# Nanobody substitutions against phosphopantetheine adenylyltransferase

The surface this nanobody covered on Ruegeria pomeroyi phosphopantetheine adenylyltransferase combined a helical face rich in methionine and aromatic side chains, a stretch of accessible backbone, and polar loops carrying both kinds of charge. All structures and binding changes here were computed rather than measured, so they may be mistaken.

Target: MRVALYPGTFDPITLGHVDIIRRAAALVDKLVIGVAINRDKGPLFTLEERVAMIEAECAALSAETGTEIVAHPFENLLIDCARDVGAQIIVRGLRAVADFEYEFQMVGMNRALDDSVETVFLMADARRQAIASKLVKEIARLGGDVSKFVPPRVNDALKERLGRA

Starting nanobody: DVQLVESGGGLVQPGGSLRLSCAASGFSLSTRGLGWFRQAPGKEREFIGAIVASKGNTFYAVSVKGRFTISRDNSKNTLYLQMNSLRPEDTAVYYCAAADYSLMDFDDDDSYWGQGTLVTVSS

The two are predicted to dock like this:
Amino acid sequence: MRVALYPGTFDPITLGHVDIIRRAAALVDKLVIGVAINRDKGPLFTLEERVAMIEAECAALSAETGTEIVAHPFENLLIDCARDVGAQIIVRGLRAVADFEYEFQMVGMNRALDDSVETVFLMADARRQAIASKLVKEIARLGGDVSKFVPPRVNDALKERLGRA
Amino acid sequence: DVQLVESGGGLVQPGGSLRLSCAASGFSLSTRGLGWFRQAPGKEREFIGAIVASKGNTFYAVSVKGRFTISRDNSKNTLYLQMNSLRPEDTAVYYCAAADYSLMDFDDDDSYWGQGTLVTVSS
Repeated sequence: MRVALYPGTFDPITLGHVDIIRRAAALVDKLVIGVAINRDKGPLFTLEERVAMIEAECAALSAETGTEIVAHPFENLLIDCARDVGAQIIVRGLRAVADFEYEFQMVGMNRALDDSVETVFLMADARRQAIASKLVKEIARLGGDVSKFVPPRVNDALKERLGRA
Repeated sequence: DVQLVESGGGLVQPGGSLRLSCAASGFSLSTRGLGWFRQAPGKEREFIGAIVASKGNTFYAVSVKGRFTISRDNSKNTLYLQMNSLRPEDTAVYYCAAADYSLMDFDDDDSYWGQGTLVTVSS
């Protein structure tokens, strides 16, 4: 049974994330979406809100792909989270410009801790409106339409949270 | 609400030293993975070094290893970059960044970046 972990904050989940989830799901029997708990007040949405948004997308993608896809909140080290969920693969998405030296050194550190877990990078597809959640939130705060970048449920949540000024 | 502000940049001669500061507000640095990056004109952003919040471990880009040191003072909620033996190629805008400590992903949705401070190394 091949299990992968796709970690992130997902504040909120975007169509860029959904694309990576769909592509990763095709490679494994089970995909765990690791949702970083984040103890301070940085995220726009609470952990519960982020998990609910992710679970809605997981249900649709699991039906589409046939892969078991589940959300899993975590606050320990990424390598320990991978161990906890039985993942042999960590999936990371890379947008157009990535600091590969940093990513390479992080992979090396994780392998020193547990050499049984591989990291796989999936490049964001520029044609699929893959933009960062931070930019999505910024556009939404300015009254811009972000419906092209996020699932409909998330678009509604952003309007409700940011559009009522 | 969350803010990172770099300071300490300036003009320095080759071989000189400079210490950059990054003050955080709206969150505690002790709960974050922390990093320094730089960007020279016309070039892509370059990783300098990082500190893992939970372990205190540091790691550095090959280009600066042995010359630069990252530290933090949790009581002042401030991250530092000590730069020694500076070279003209170290000229850049220097940025501090904070990431979720579990992820250590400075490109993730919950990452924060300062505005940058300019360091110029020239005769």

Numbering ran sequentially along each chain, without an antibody scheme. Each mutant was made from and compared with the reference, meaning the best design up to that point.

## CDR3 and CDR1 across the helical face and loops

F106L changed a CDR3 residue whose ring rested against target Tyr102. Computed binding went down sharply, and the nanobody could not be placed reliably. Leucine kept the hydrophobic character, so the missing feature was probably the broad aromatic face.

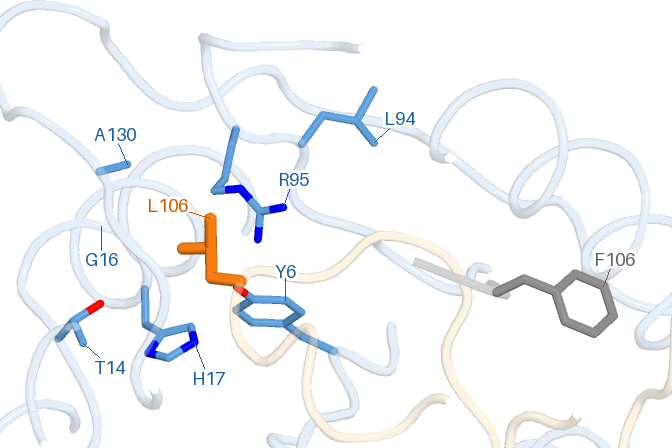
F106L near target Tyr6, His17 and Leu94, with the old binder laid onto the new pose, the old side chain gray, the new one orange and target residues blue. The close-ups each come from a single predicted structure, whose polar contacts are dashed; the text goes by what most predictions agree on, which may be fewer bonds.

D108H replaced a CDR3 aspartate that hydrogen-bonded to both the backbone and side chain of target Thr9. This was expected to hurt badly. No dependable pose emerged, perhaps because an imidazole could not reproduce the bonds of a compact carboxylate.

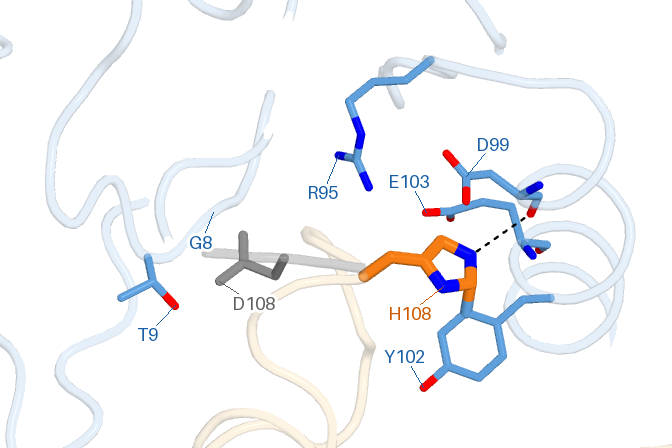
D108H with target Gly8, Thr9, Arg95 and Tyr102.

G33L/M104F paired a CDR1 glycine that had no steady contact with a CDR3 methionine that touched target Met106 and bonded through its backbone to target Tyr102. Computed binding went up, and the double mutant became the reference. In a shifted pose, binder Leu33 met target Met109, while binder Phe104 lay against target Leu77, Leu78, Met106, Met109, Asn110 and Leu113. Fuller coverage of this mostly hydrophobic patch was the likely benefit, although the comparison did not separate the two substitutions.

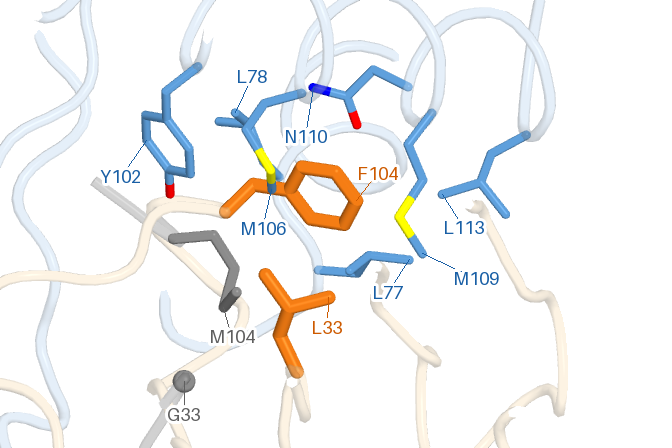
G33L/M104F among target Leu77, Leu78, Met106, Met109 and Leu113.

T31K altered another CDR1 position without a steady partner. It was expected to help and was carried forward. The lysine only grazed target Glu75, so charge attraction was possible, but the contacts explained little.

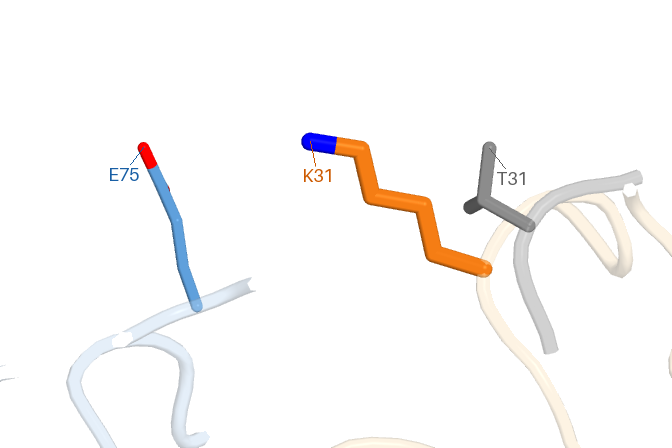
T31K beside target Glu75.

D108W returned to binder Asp108, which by now formed a salt bridge with target Arg39. Computed binding fell steeply, leaving no trustworthy pose. Like histidine, tryptophan added a ring and removed the negative charge, and either change could have been responsible.

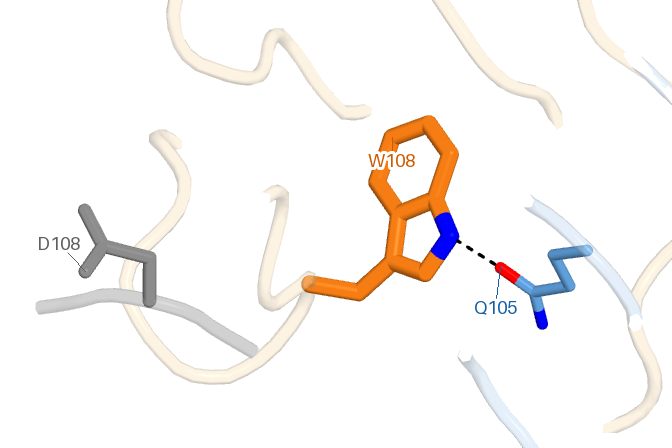
D108W near target Gln105, with the old binder laid onto the new pose.

F104L trimmed the CDR3 ring that contacted target Leu77, Leu78, Met109, Asn110 and Leu113. The substitution was expected to hurt. Leucine reached only the first three, and binder Ser102 lost its hydrogen bonds to the backbone of target Glu75 and Asn76. The smaller side chain seemed to underfill the patch.

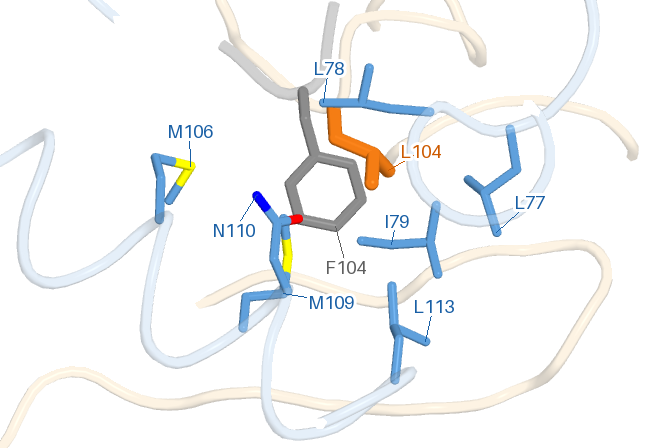
F104L with target Leu77, Leu78, Met109, Asn110 and Leu113.

## The target's Glu75 loop and the surrounding CDR contacts

Y101H changed a CDR3 residue that lay against target Asn76 and Leu77 and shared a backbone hydrogen bond with target Leu78. Computed binding rose, making this mutant the reference. Histidine preserved those contacts and added a hydrogen bond to the backbone of target Glu75, while the backbone of binder Phe104 gained one to target Arg92. The smaller polar ring probably fitted this loop better, even though binder Lys31 now sat near the similarly charged target Arg39.

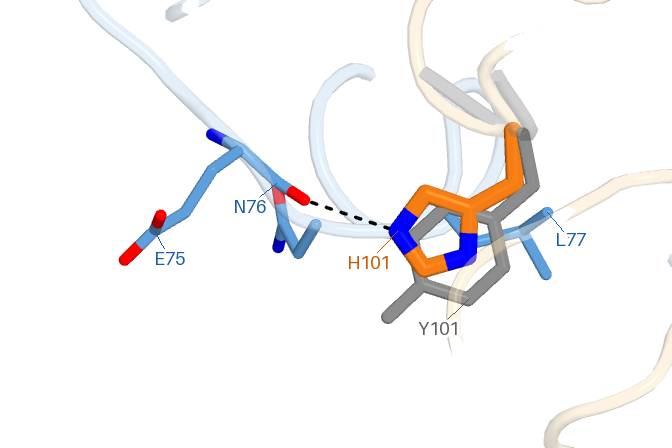
Y101H alongside target Glu75, Asn76 and Leu77.

N57V/D110Y replaced a CDR2 asparagine touching target Leu113 and a CDR3 aspartate hydrogen-bonded to target Thr9 and Asn38. Together they were expected to hurt severely, and the binding position became uncertain. Losing the aspartate's bonds was a plausible cause, but the valine's share was unknown.

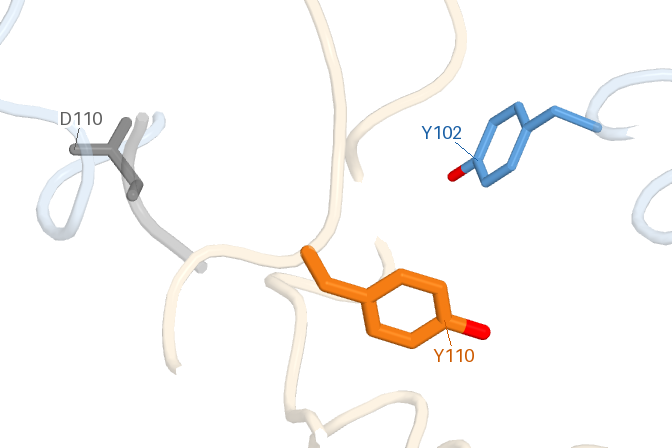
D110Y near target Tyr102, with the old binder laid onto the new pose.

H101M put a flexible thioether in place of the binder histidine that bonded to the backbone of target Glu75. Computed binding went down. Methionine retained the contacts with target Asn76, Leu77 and Leu78 but lacked that bond, suggesting that packing alone was worth less here.

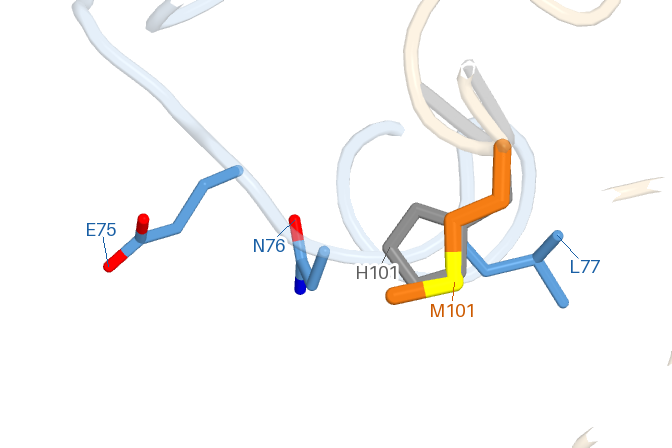
H101M with target Glu75, Asn76 and Leu77.

## The middle of CDR3 and the target's helical face

D105T removed a binder carboxylate that sat close to the likewise negative target Glu103. The change was expected to hurt. Threonine gained a hydrogen bond to target Tyr102, but elsewhere binder Lys55 lost its salt bridge to target Asp80, and framework Phe47 left target Met109. The local contacts did not explain the decline, though these distant losses may have contributed.

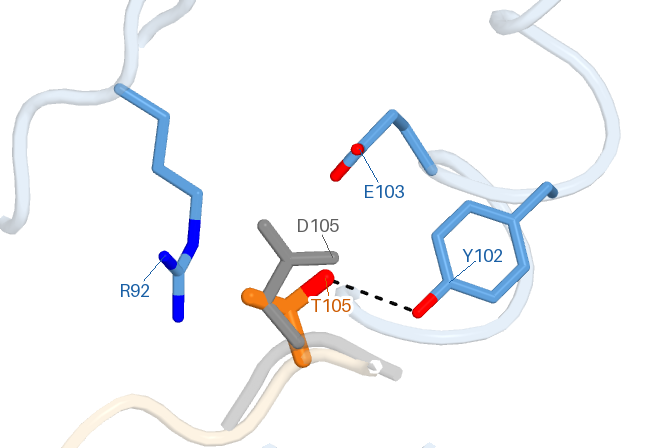
D105T among target Arg92, Tyr102 and Glu103.

F59L/F106V exchanged two binder rings for aliphatic groups. Phe59 in CDR2 had touched target Met109, while Phe106 in CDR3 had contacted target Tyr102 and Met106, with a backbone hydrogen bond to the tyrosine. Computed binding dropped a long way, with no reliable pose. The earlier F106L result suggested that losing the CDR3 ring could have sufficed, leaving the effect of F59L unresolved.

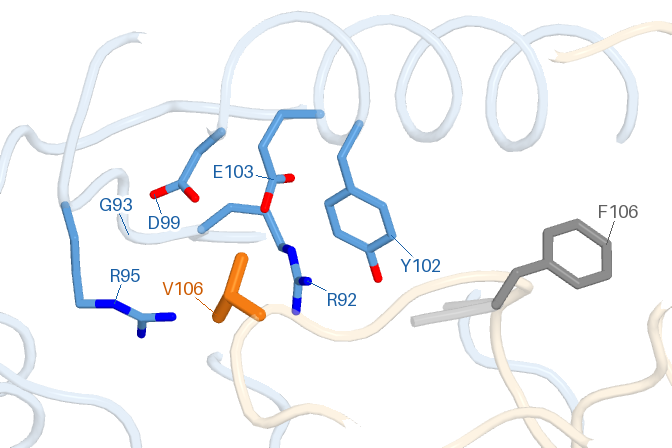
F106V near target Arg92, Arg95 and Tyr102, with the old binder laid onto the new pose.

F104L came up again, now with binder His101 present and the phenylalanine still spanning the target patch from Leu77 to Leu113. Computed binding went down here too. Leucine kept the backbone bond to target Arg92 and added one to target Tyr102, but its packing shrank to target Leu78 and Met109. The extra bond apparently could not make up for the lost coverage.

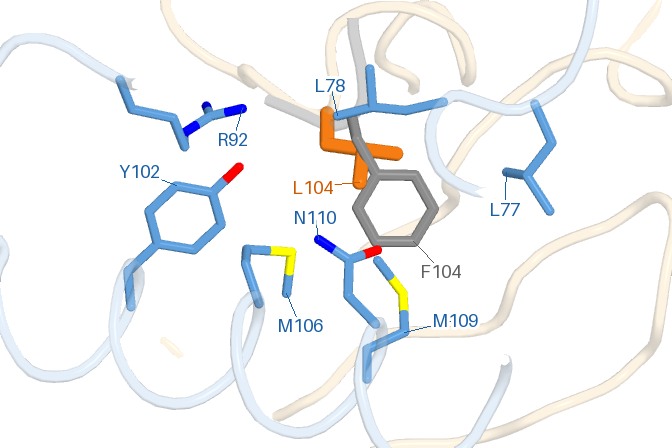
F104L with target Leu78, Arg92, Tyr102 and Met109.

H101T/F104W changed both the binder histidine at the target's Glu75 loop and the binder phenylalanine on the hydrophobic patch. The pair was expected to hurt. Tryptophan covered the patch and hydrogen-bonded to target Asn110 and the backbone of target Met106, whereas threonine lost contact with target Glu75 and Asn76. Binder Arg32 also lost its salt bridge to target Asp40. The threonine may have been costly, as methionine was, so tryptophan itself could not be judged.

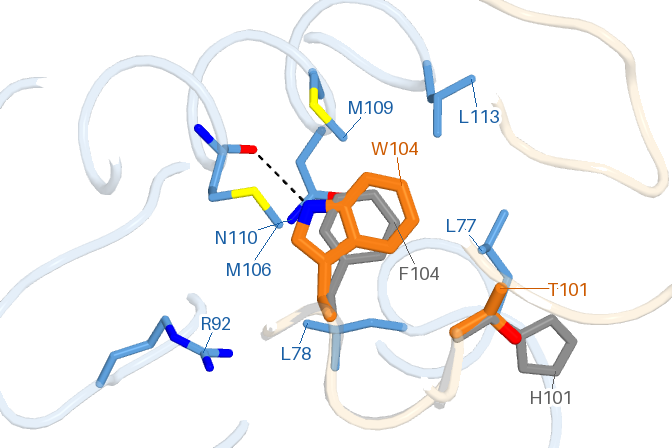
H101T/F104W with target Leu77, Leu78, Met106 and Asn110.

## The acidic stretch of CDR3 and the target's polar rim

D110A removed the binder carboxylate that hydrogen-bonded to target Thr9 and Asn38. Computed binding went down by a large margin. Alanine merely brushed target Asn38 and Lys41, and binder Phe104 lost its backbone bond to target Arg92. Since alanine added no bulk, the missing polar bonds were the likely cause, consistent with N57V/D110Y.

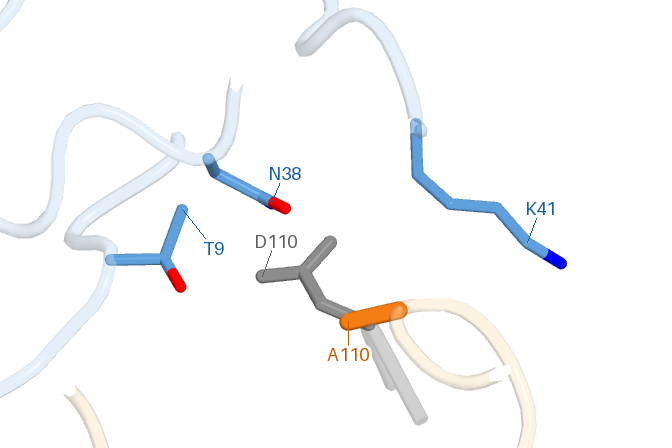
D110A beside target Thr9, Asn38 and Lys41.

D105W/D107Y replaced two binder aspartates, the first near target Glu103 and the second in faint contact with target Tyr102. Computed binding stayed about level, and the reference was retained. Tryptophan lay against target Leu78, Arg92, Tyr102, Met106 and Thr119 and bonded to target Glu103, while tyrosine touched and hydrogen-bonded to target Arg92. The cost of burying polar groups may have offset these additions.

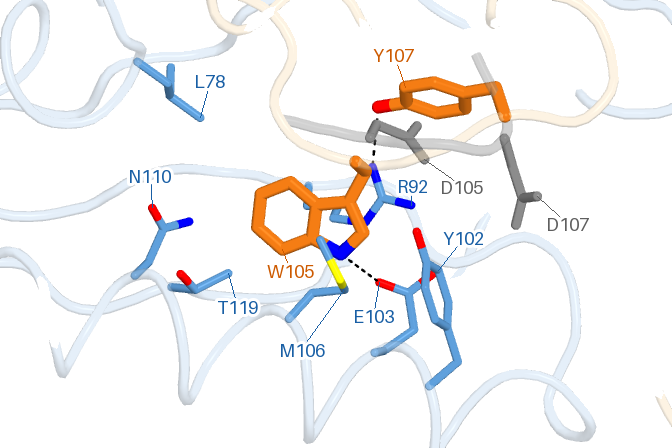
D105W/D107Y among target Leu78, Arg92, Tyr102 and Glu103.

Y112E changed the tyrosine at the end of CDR3, which rested on target Asp40 and Lys41. It was expected to make little difference and was not kept. Glutamate formed a salt bridge with target Lys41, apparently an even trade for the ring's packing.

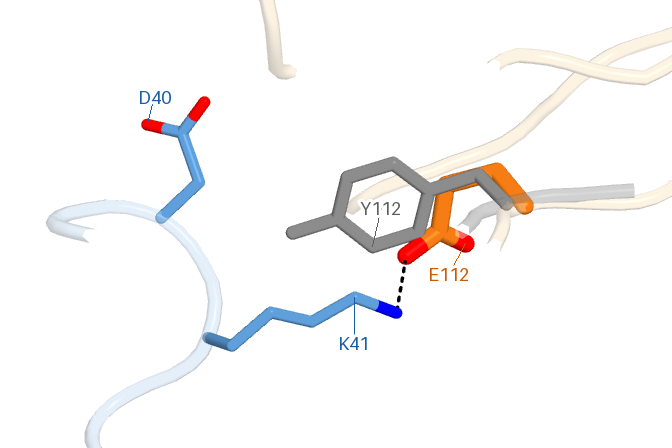
Y112E beside target Asp40 and Lys41.

## The interface as a whole

The best design carried T31K/G33L/Y101H/M104F. Its computed binding was far above that of the start, and its interface was predicted with confidence.

Final nanobody: DVQLVESGGGLVQPGGSLRLSCAASGFSLSKRLLGWFRQAPGKEREFIGAIVASKGNTFYAVSVKGRFTISRDNSKNTLYLQMNSLRPEDTAVYYCAAADHSLFDFDDDDSYWGQGTLVTVSS

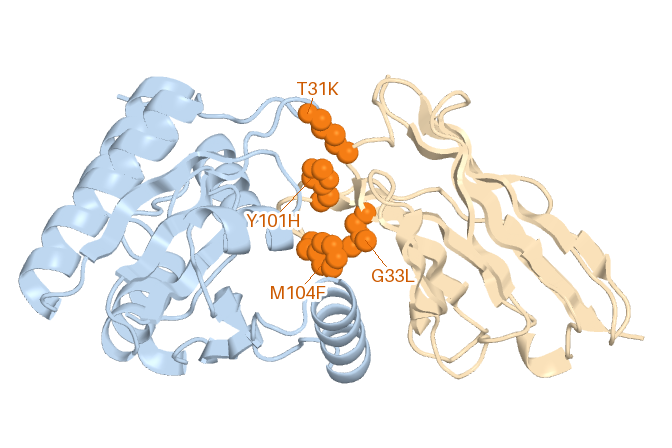
The whole final complex, with the target pale blue, the binder pale orange and side chains that differ from the start as orange spheres.

The predictions favored a binder whose CDR3 presented aromatic rings to the helical face: Phe104 across the patch around target Leu78 and Met109, and Phe106 against target Tyr102. Beside them, they favored a compact polar ring, binder His101, able to bond to the backbone of target Glu75. In CDR1, Leu33 added hydrophobic contact but was never tested alone, and Lys31 was preferred for unclear reasons.

At the polar loops, the predictions favored keeping binder Asp110 for its bonds to target Thr9 and Asn38. They also preferred aspartate to either ring tried at binder position 108, although it had no steady contact in the final model. Binder position 112 tolerated glutamate, and positions 105 and 107 accepted an aromatic pair without gain. The changes to avoid, by these predictions, were shrinking the two central phenylalanines, giving up the hydrogen bonds of His101 or Asp110, and removing a binder acid simply because it sat near a target acid.